# Fitting a minibinder to a MarR family regulator

How can one small protein cover exposed hydrophobic side chains while satisfying the charges scattered around them? The site considered here, a largely helical surface on a DNA-binding MarR family transcriptional regulator from Bacillota, poses that problem for a helical minibinder of 92 residues. Every structure and binding effect described below comes from computation, not measurement.

Target sequence: MRQFNESVGIEVRTLNNMIFRTLFAYEASRGVDEVTVMHGWIIGFIYENPSREIFQKDIEAEFSIAKSTVTGILKLMEKKGYIVRESVERDARLKKLVLTQKGRELHEGTVKNLDKLEKNIREGISDDELQLFFRLVHQMKLNLEDHNER

Starting binder: MEEKIKEAVEKFAKLSEEVKDDRYENYKLGLIAASEIFKAVLESADDDSDLYEIFKMIKDAKKLLRELTDNEEFIEFVEGDLYWAFFKYIYR

Modelled complex:
């Protein structure tokens, strides 16, 4: 006859949903739709590797997603003007993925909104309370790993 | 709105009234509802539907749900799980 009056699982799920709803609202205020926000991991990967030639296969490997799925996402990003394909000098048939200025600004704006979210979610919470929270979350993850032995 | 989607939303909006004020039952019903609504969305999509078309169907389903019930806790569970179902679909 146990009840979930205070359930860790329900509270974490609720908080997580609120975090993403808030991020989507921040992104919407600058004209970025939710599908584009969800693709942001791929744009961020390219952005954070500026000296590296990145090809579609690198996206497939990095995110462990099917070739056909990556093809669809990249076509959409290209259509929206966030990426272009550029020939490499050694072989004109090889096409690397390069962010446009619009793509770089998309990522930089998302970083600003993530910083805003982090600042707002911490309001009224001391550094000591935050460190305790992080330790508790870490311990909960360890407990779930031990009980979900493969 | 496609008939399968409308039927799923109406069904779970009605059921959500039976679990008002029961956090566990809202949580459990919300999981089932989101799964069935997203299934209806995918069954209603054409093979050629793009991600924006699918997302629009999800948005329309969410709008209808909010019109049919005021059980806010249930609504929030459903909306959150529809987001995660769509995210998994994008990266499938």
């Amino acid at each position: 006859m146990r009840q979930f009056n205070e359930s860790v699982g329900i509270e974490v799920r609720t908080l997580n949903n609120m975090i993403f709803r808030t991020l989507f609202a921040y992104e919407a205020s600058r004209g970025v739709d939710e599908v584009t926000v969800m693709h942001g991991w791929i744009i961020g990967f390219i952005y954070e590797n500026p000296s590296r030639e990145i090809f579609q296969k690198d996206i497939e490997a990095e995110f462990s997603i099917a070739k056909s799925t990556v093809t669809g996402i990249l076509k959409l990003m290209e259509k929206k003007g966030y990426i272009v394909r550029e020939s490499v000098e050694r072989d004109a048939r090889l096409k690397k993925l390069v962010l446009t200025q619009k793509g770089r600004e998309l990522h930089e704006g998302t970083v600003k909104n993530l910083d805003k979210l982090e600042k707002n979610i911490r309001e009224g919470i001391s550094d000591d309370e935050l460190q305790l929270f992080f330790r508790l979350v870490h311990q909960m993850k360890l407990n779930l790993e031990d009980h979900n032995e493969r | 709105m496609e008939e399968k989607i409308k039927e799923a939303v109406e069904k779970f909006a009605k059921l959500s009234e039976e679990v008002k004020d029961d956090r566990y039952e809202n949580y459990k019903l919300g999981l089932i509802a989101a799964s069935e609504i997203f299934k209806a969305v995918l069954e209603s999509a054409d093979d050629d539907s793009d991600l924006y078309e699918i997302f629009k169907m999800i948005k329309d389903a969410k709008k209808l749900l909010r019109e049919l019930t005021d059980n806010e806790e249930f609504i929030e569970f459903v909306e959150g799980d529809l987001y995660w179902a769509f995210f998994k679909y994008i990266y499938r």

Substitutions always refer to the binder. Each variant is compared with the parent sequence, the best design up to that point.

## 1. p.Glu76Asp

Should p.Glu76Asp be made, recognition of the target is predicted to continue essentially unaltered. Glu76, in binder helix 4, only grazes the target's Asn17 and Arg21. The shorter aspartate forms a salt bridge with Arg21, but this brings no clear advantage, and the parent sequence stays.

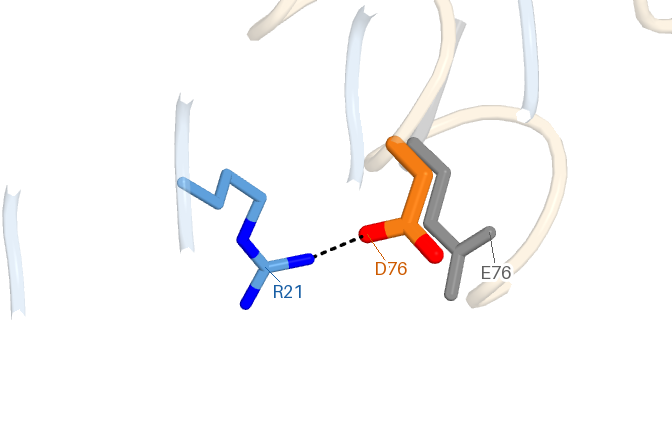
The p.Glu76Asp substitution beside target Arg21, with the old side chain in gray, the new one in orange and the target in blue. These views use one predicted model apiece and draw its polar contacts as dashes; the discussion ignores those that don't recur across predictions.

## 2. p.Glu76Arg

With p.Glu76Arg, the predicted association with the target seems to hold. Arginine reverses the charge and makes no lasting contact, where glutamate made only marginal ones. Tolerance of either charge suggests that this position contributes little. The substitution is not adopted.

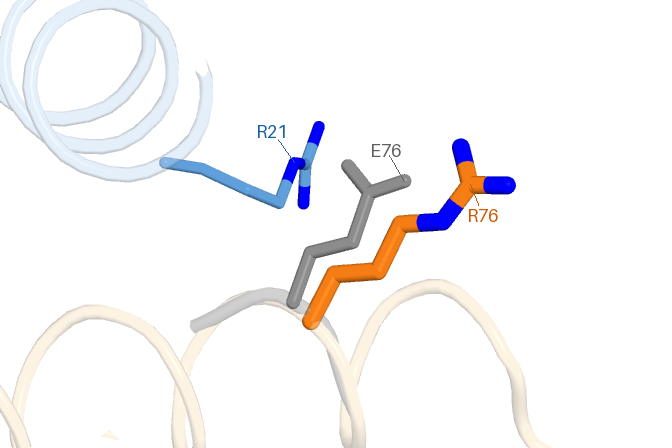
The p.Glu76Arg substitution, shown with target Arg21.

## 3. p.Tyr52Glu

Following p.Tyr52Glu, the binder is expected to bind less tightly. Tyr52, in helix 3, hydrogen-bonds to the target's Asp33 and Thr36 and packs against its Asp33, Val35 and Leu76. The variant cannot be placed reliably, so glutamate's contacts are unknown. Losing the ring and hydroxyl may be costly in this setting, and tyrosine is retained.

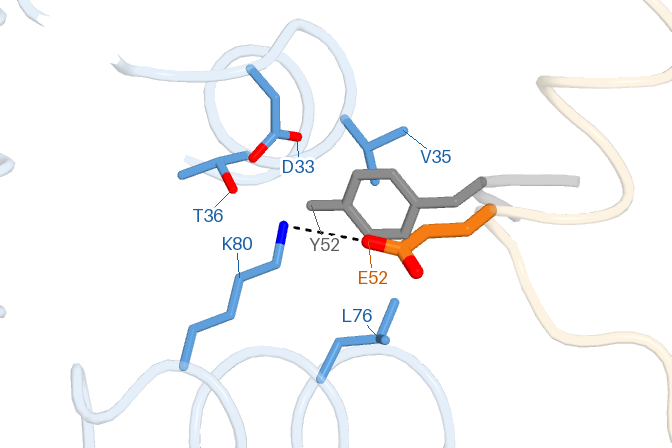
The p.Tyr52Glu substitution among target Asp33, Val35, Thr36, Leu76 and Lys80.

## 4. p.Leu51Asp

Variant p.Leu51Asp has increased predicted affinity relative to the parent sequence. Leu51, in helix 3, rests on target Val35, whereas aspartate hydrogen-bonds to target His39 and lies against both His39 and Leu76. Elsewhere, binder Asp50, Tyr91 and Arg92 gain packing on target Leu76, Met38 and Thr69, respectively.

A carboxylate is a good partner for a histidine ring, and this directional bond may help seat the binder. The variant becomes the parent sequence.

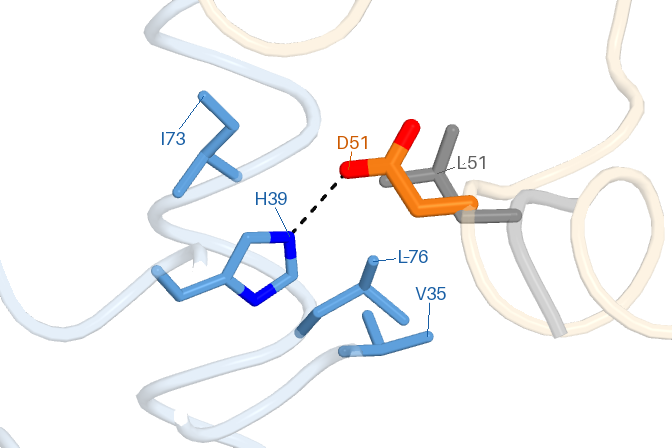
The p.Leu51Asp substitution with target Val35, His39, Ile73 and Leu76.

## 5. p.Trp84Met

Applied to this binder, p.Trp84Met is predicted to be beneficial for binding. Trp84, in helix 4, touches target Phe20 in the starting design but has no stable contact in the current parent. Methionine packs on Phe20, although binder Tyr83 loses its contact with target Met38. A flexible side chain may fit against the phenyl ring more easily than a bulky indole. Met84 is carried forward with Asp51.

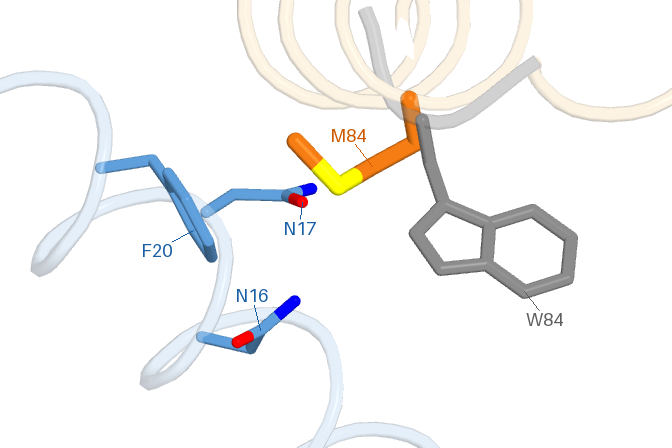
The p.Trp84Met substitution near target Asn16, Asn17 and Phe20.

## 6. p.Glu76Asp

Should p.Glu76Asp be made in this newer parent, recognition is expected to remain much the same. Glu76 now forms a salt bridge with target Arg21, and aspartate simply preserves it. Either length of acid appears adequate, and the parent is unchanged.

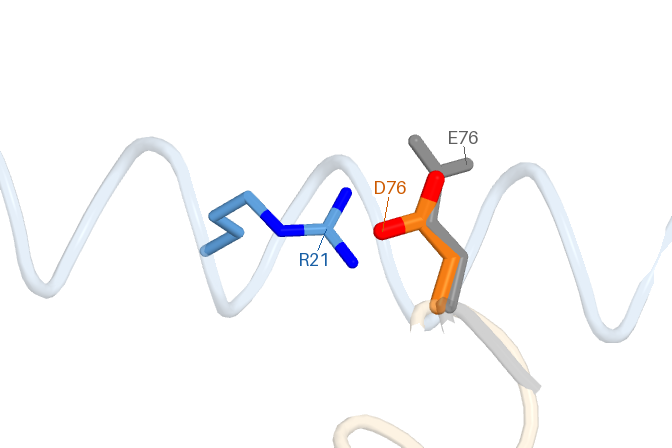
The p.Glu76Asp substitution next to target Arg21.

## 7. p.Asp81Tyr, p.Tyr83Met, p.Phe87Met and p.Tyr91Ile

With these substitutions in helix 4, the modelled association seems to deteriorate sharply. In the parent, Asp81 pairs with target Arg13, Tyr83 packs on target Phe24, and Phe87 on target Met38 and Trp41. Tyr91 hydrogen-bonds to the target backbone at Met38 and His39 while packing against Met38, Trp41, Ile42 and Ile65.

No dependable binding arrangement emerges for the variant. It gives up a charge pair and much aromatic surface together, so no single substitution can be blamed. All are discarded.

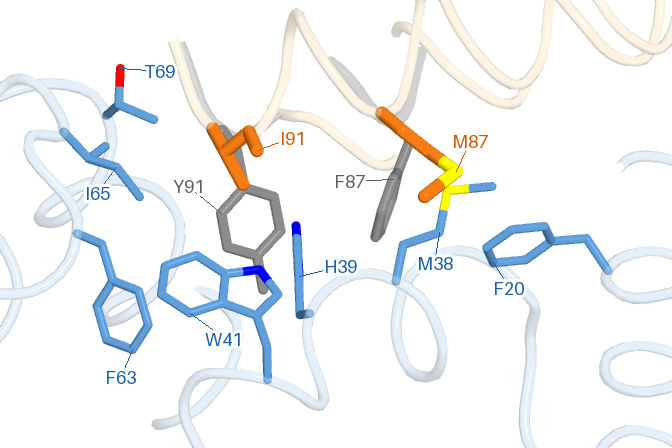
The p.Tyr91Ile and p.Phe87Met substitutions with target Phe20, Met38, His39, Trp41, Phe63, Ile65 and Thr69.

## 8. p.Arg23Trp, p.Tyr24Trp, p.Phe55Tyr and p.Tyr91Ala

Following these substitutions, the binder is predicted to bind far less tightly. In helix 2 of the parent, Arg23 forms a salt bridge with target Glu11 and a hydrogen bond with target Thr14, while Tyr24 lies against target Arg2. Phe55, in helix 3, packs on target Glu34 and Val35.

The variant's position on the target is uncertain. Tryptophan cannot replace arginine's charge, and alanine lacks Tyr91's ring and hydroxyl, but these possible causes cannot be separated. The parent stands.

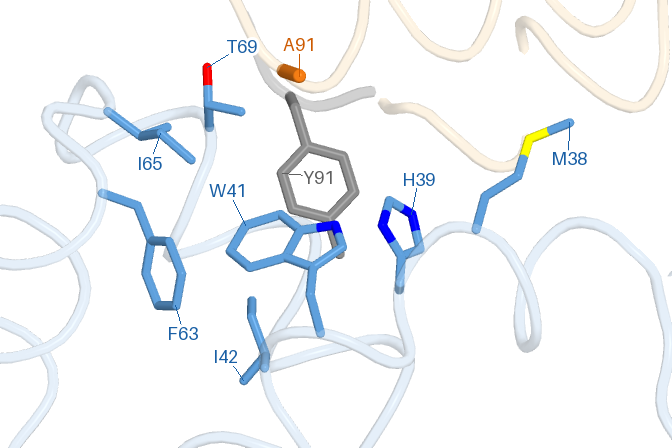
The p.Tyr91Ala substitution with target Met38, His39, Trp41, Ile42, Phe63, Ile65 and Thr69.

## 9. p.Asp51Ile, p.Tyr52His, p.Phe87Val and p.Arg92Ala

This variant has greatly decreased predicted affinity relative to the parent sequence, and no trustworthy placement. Isoleucine cannot reproduce Asp51's hydrogen bond to target His39, and histidine and valine are smaller than the Tyr52 and Phe87 they replace. The terminal Arg92 packs on target Thr69 and shares a backbone hydrogen bond with target Ala66; alanine could in principle keep that bond but offers little packing. Any of these changes might contribute, and none is kept.

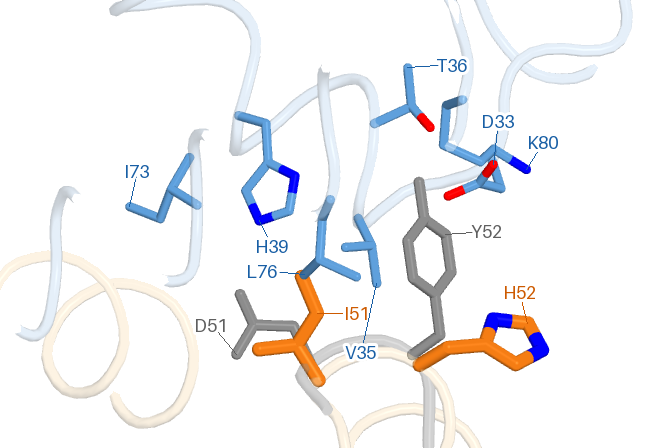
The p.Asp51Ile and p.Tyr52His substitutions, laid onto the parent's pose, with target Asp33, Val35, Thr36, His39, Ile73, Leu76 and Lys80.

## 10. p.Tyr52Thr

Applied alone, p.Tyr52Thr is predicted to be strongly detrimental to binding. The parent's Tyr52 packs on target Asp33 and Val35 and hydrogen-bonds to Thr36, while the variant yields no convincing complex. Threonine keeps a hydroxyl but probably holds it too near the backbone to do the same job. Tyrosine stays.

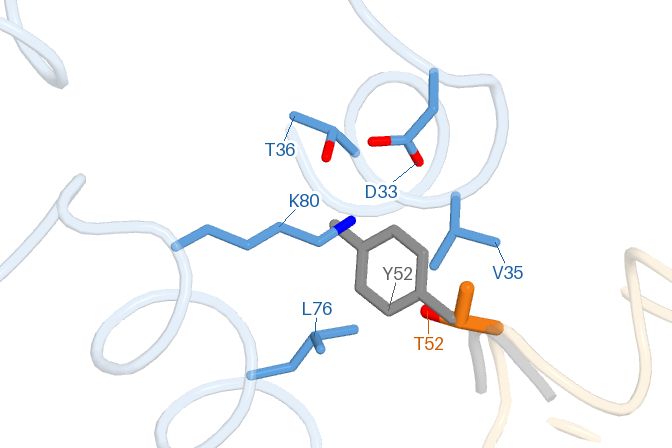
The p.Tyr52Thr substitution beside target Asp33, Val35, Thr36, Leu76 and Lys80.

## 11. p.Tyr52Phe

Should p.Tyr52Phe be made, recognition is predicted to deteriorate severely. Phenylalanine keeps the ring and removes only the hydroxyl, yet this variant also cannot be positioned with confidence. Together with the threonine result, this suggests that the position needs both reach and a polar tip. The parent is retained.

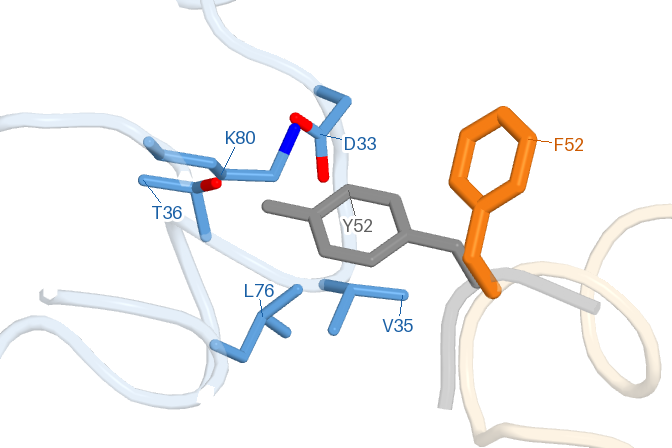
The p.Tyr52Phe substitution with target Asp33, Val35, Thr36, Leu76 and Lys80.

## 12. p.Arg23His, p.Asp50Gly, p.Glu76Asp and p.Tyr91Phe

With this combination, the computed association seems to deteriorate greatly, leaving the binding geometry unresolved. Histidine is shorter than Arg23 and mostly uncharged, making it a poor substitute opposite target Glu11. Glycine removes the loop side chain that rests on target Leu76, and phenylalanine lacks the hydroxyl with which Tyr91 can bond to the target backbone. Since p.Glu76Asp alone is neutral in this parent, the other changes are likelier causes. The set is dropped.

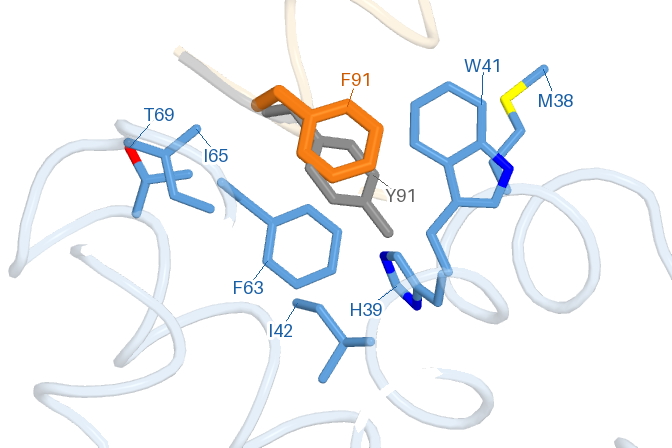
The p.Tyr91Phe substitution, laid onto the parent's pose, with target Met38, His39, Trp41, Ile42, Phe63, Ile65 and Thr69.

## 13. p.Tyr52Glu, p.Phe55Trp, p.Lys62Glu and p.Glu76Asp

Following these substitutions, the binder is expected to bind more tightly. Glu52 gives up tyrosine's hydrogen bond to target Thr36, but packs on target Val35 and Leu76 and forms a salt bridge with Lys80, despite the like charge of nearby Asp33. Trp55 keeps phenylalanine's packing on target Glu34 and Val35, extends to Met38 and hydrogen-bonds to Glu34. Asp76 retains the salt bridge to target Arg21, adding packing and a backbone hydrogen bond there. Position 62, in helix 3, has no persistent contact before or after.

Elsewhere, binder Tyr83 gains target Phe20 and Met38. Binder Asp51 loses target Leu76, binder Phe86 loses target Val35, and binder Tyr91 loses its bond to the target's His39 backbone.

Glutamate at 52 has both reach and a polar tip, yet it is unfavorable alone in the starting design. Its value apparently depends on its surroundings, perhaps Asp51 or Trp55. No one substitution can take the credit, and all four enter the parent sequence.

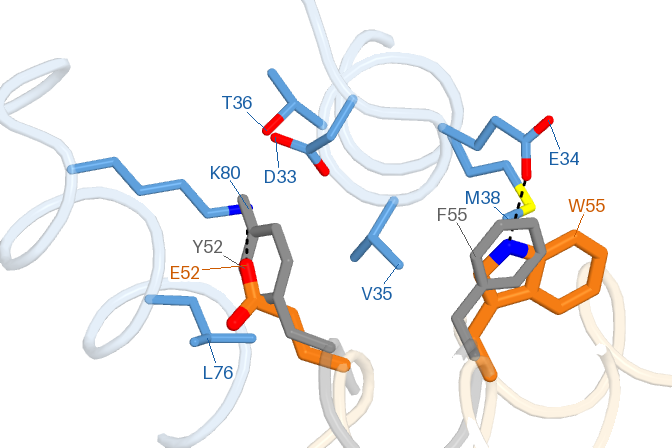
The p.Tyr52Glu and p.Phe55Trp substitutions with target Asp33, Glu34, Val35, Thr36, Met38, Leu76 and Lys80.

## 14. p.Phe87Leu

Variant p.Phe87Leu has markedly decreased predicted affinity relative to the parent sequence. Phe87 packs on target Met38 and Trp41, whereas leucine reaches only Met38. A new contact between binder Tyr91 and target Ile73 does not compensate. Hydrophobicity alone appears insufficient, probably because the ring is needed to reach Trp41. Phenylalanine remains.

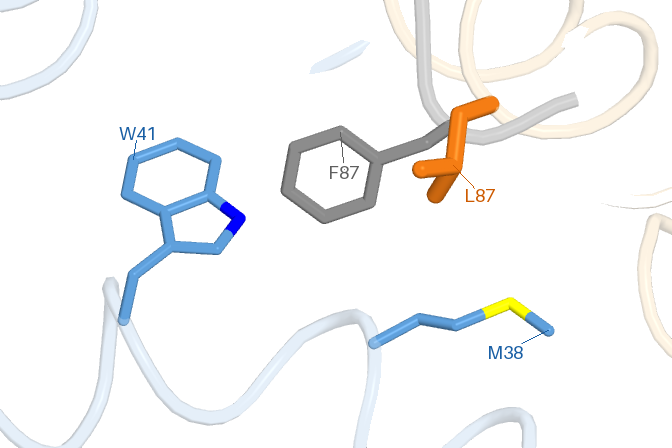
The p.Phe87Leu substitution beside target Met38 and Trp41.

## 15. p.Arg23Asn, p.Asp76Ile, p.Glu79Ile and p.Phe87Ile

Applied together, these substitutions are predicted to be highly detrimental to binding. Asn23 merely brushes target Ile10 and Glu11, losing arginine's packing, salt bridge and hydrogen bond to Thr14. Ile76 exchanges the contacts with target Arg21 for a backbone hydrogen bond to Asn17. In the same helix, Ile79 loses glutamate's faint contact with Arg21, and Ile87 keeps target Met38 but misses Trp41.

Binder Asp50 and Asp51 also leave target Leu76 and His39, respectively, and binder Arg66 approaches the like-charged target Arg21. Binder Lys59 gains packing on target Glu34, and binder Tyr91 a hydrogen bond to target His39. The loss at Trp41 echoes variant 14, though it is not isolated here. The parent is kept.

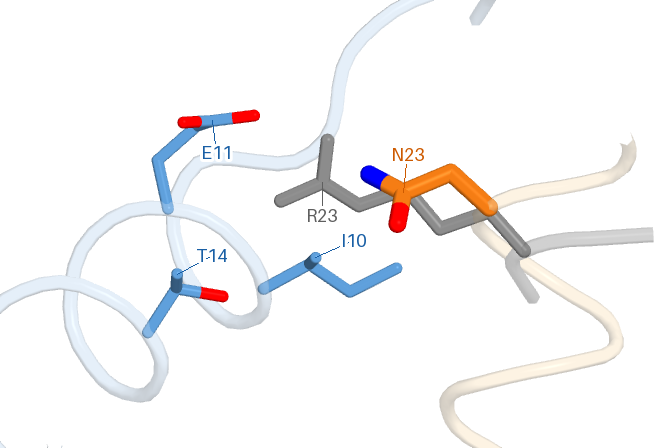
The p.Arg23Asn substitution with target Ile10, Glu11 and Thr14.

## The resulting design

The best design overall is variant 13, carrying p.Leu51Asp, p.Tyr52Glu, p.Phe55Trp, p.Lys62Glu, p.Glu76Asp and p.Trp84Met. It is predicted to bind far better than the starting binder, and its interface is modelled with confidence.

Final binder: MEEKIKEAVEKFAKLSEEVKDDRYENYKLGLIAASEIFKAVLESADDDSDDEEIWKMIKDAEKLLRELTDNEEFIDFVEGDLYMAFFKYIYR

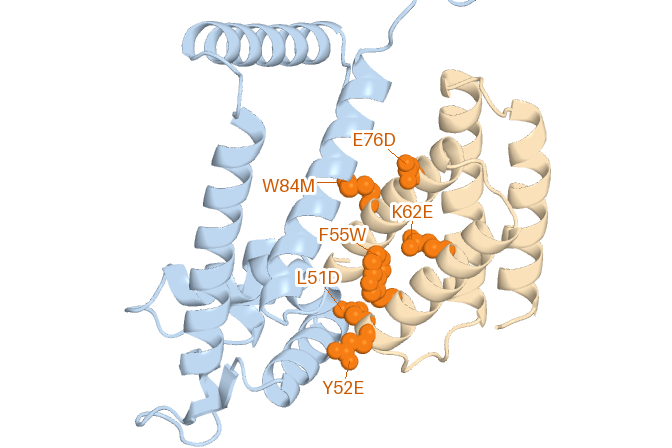
The whole final complex, with the target in pale blue, the binder in pale orange and side chains that differ from the start as orange spheres.

## What this target asks of a binder

The predictions favor aromatic side chains on binder helix 4 over the target's hydrophobic patch. The clearest case is Phe87, spanning target Met38 and Trp41. Tyr83, Phe86 and Ile90 also cover Met38, while Tyr91 combines packing with a hydrogen bond to the target backbone, although its importance is never tested alone. At 84, methionine is favored over tryptophan, even though its contact with target Phe20 is not evident in the final model.

On helix 3, the predictions favor aspartate at 51 for target His39, and a long, polar-tipped residue at 52: tyrosine alongside Phe55, or glutamate within the combination that includes Trp55. Toward the other end of the site, binder Arg23 and Asp81 complement target Glu11 and Arg13, and binder Tyr24, Tyr27 and Phe77 cover target Ile10, though none of these is varied singly. Binder position 76 appears tolerant.

The predictions argue against smaller aliphatic residues at 87, threonine or phenylalanine at 52, glutamate at 52 in the otherwise unchanged starting binder, and removing several aromatic or charge-paired contacts at once.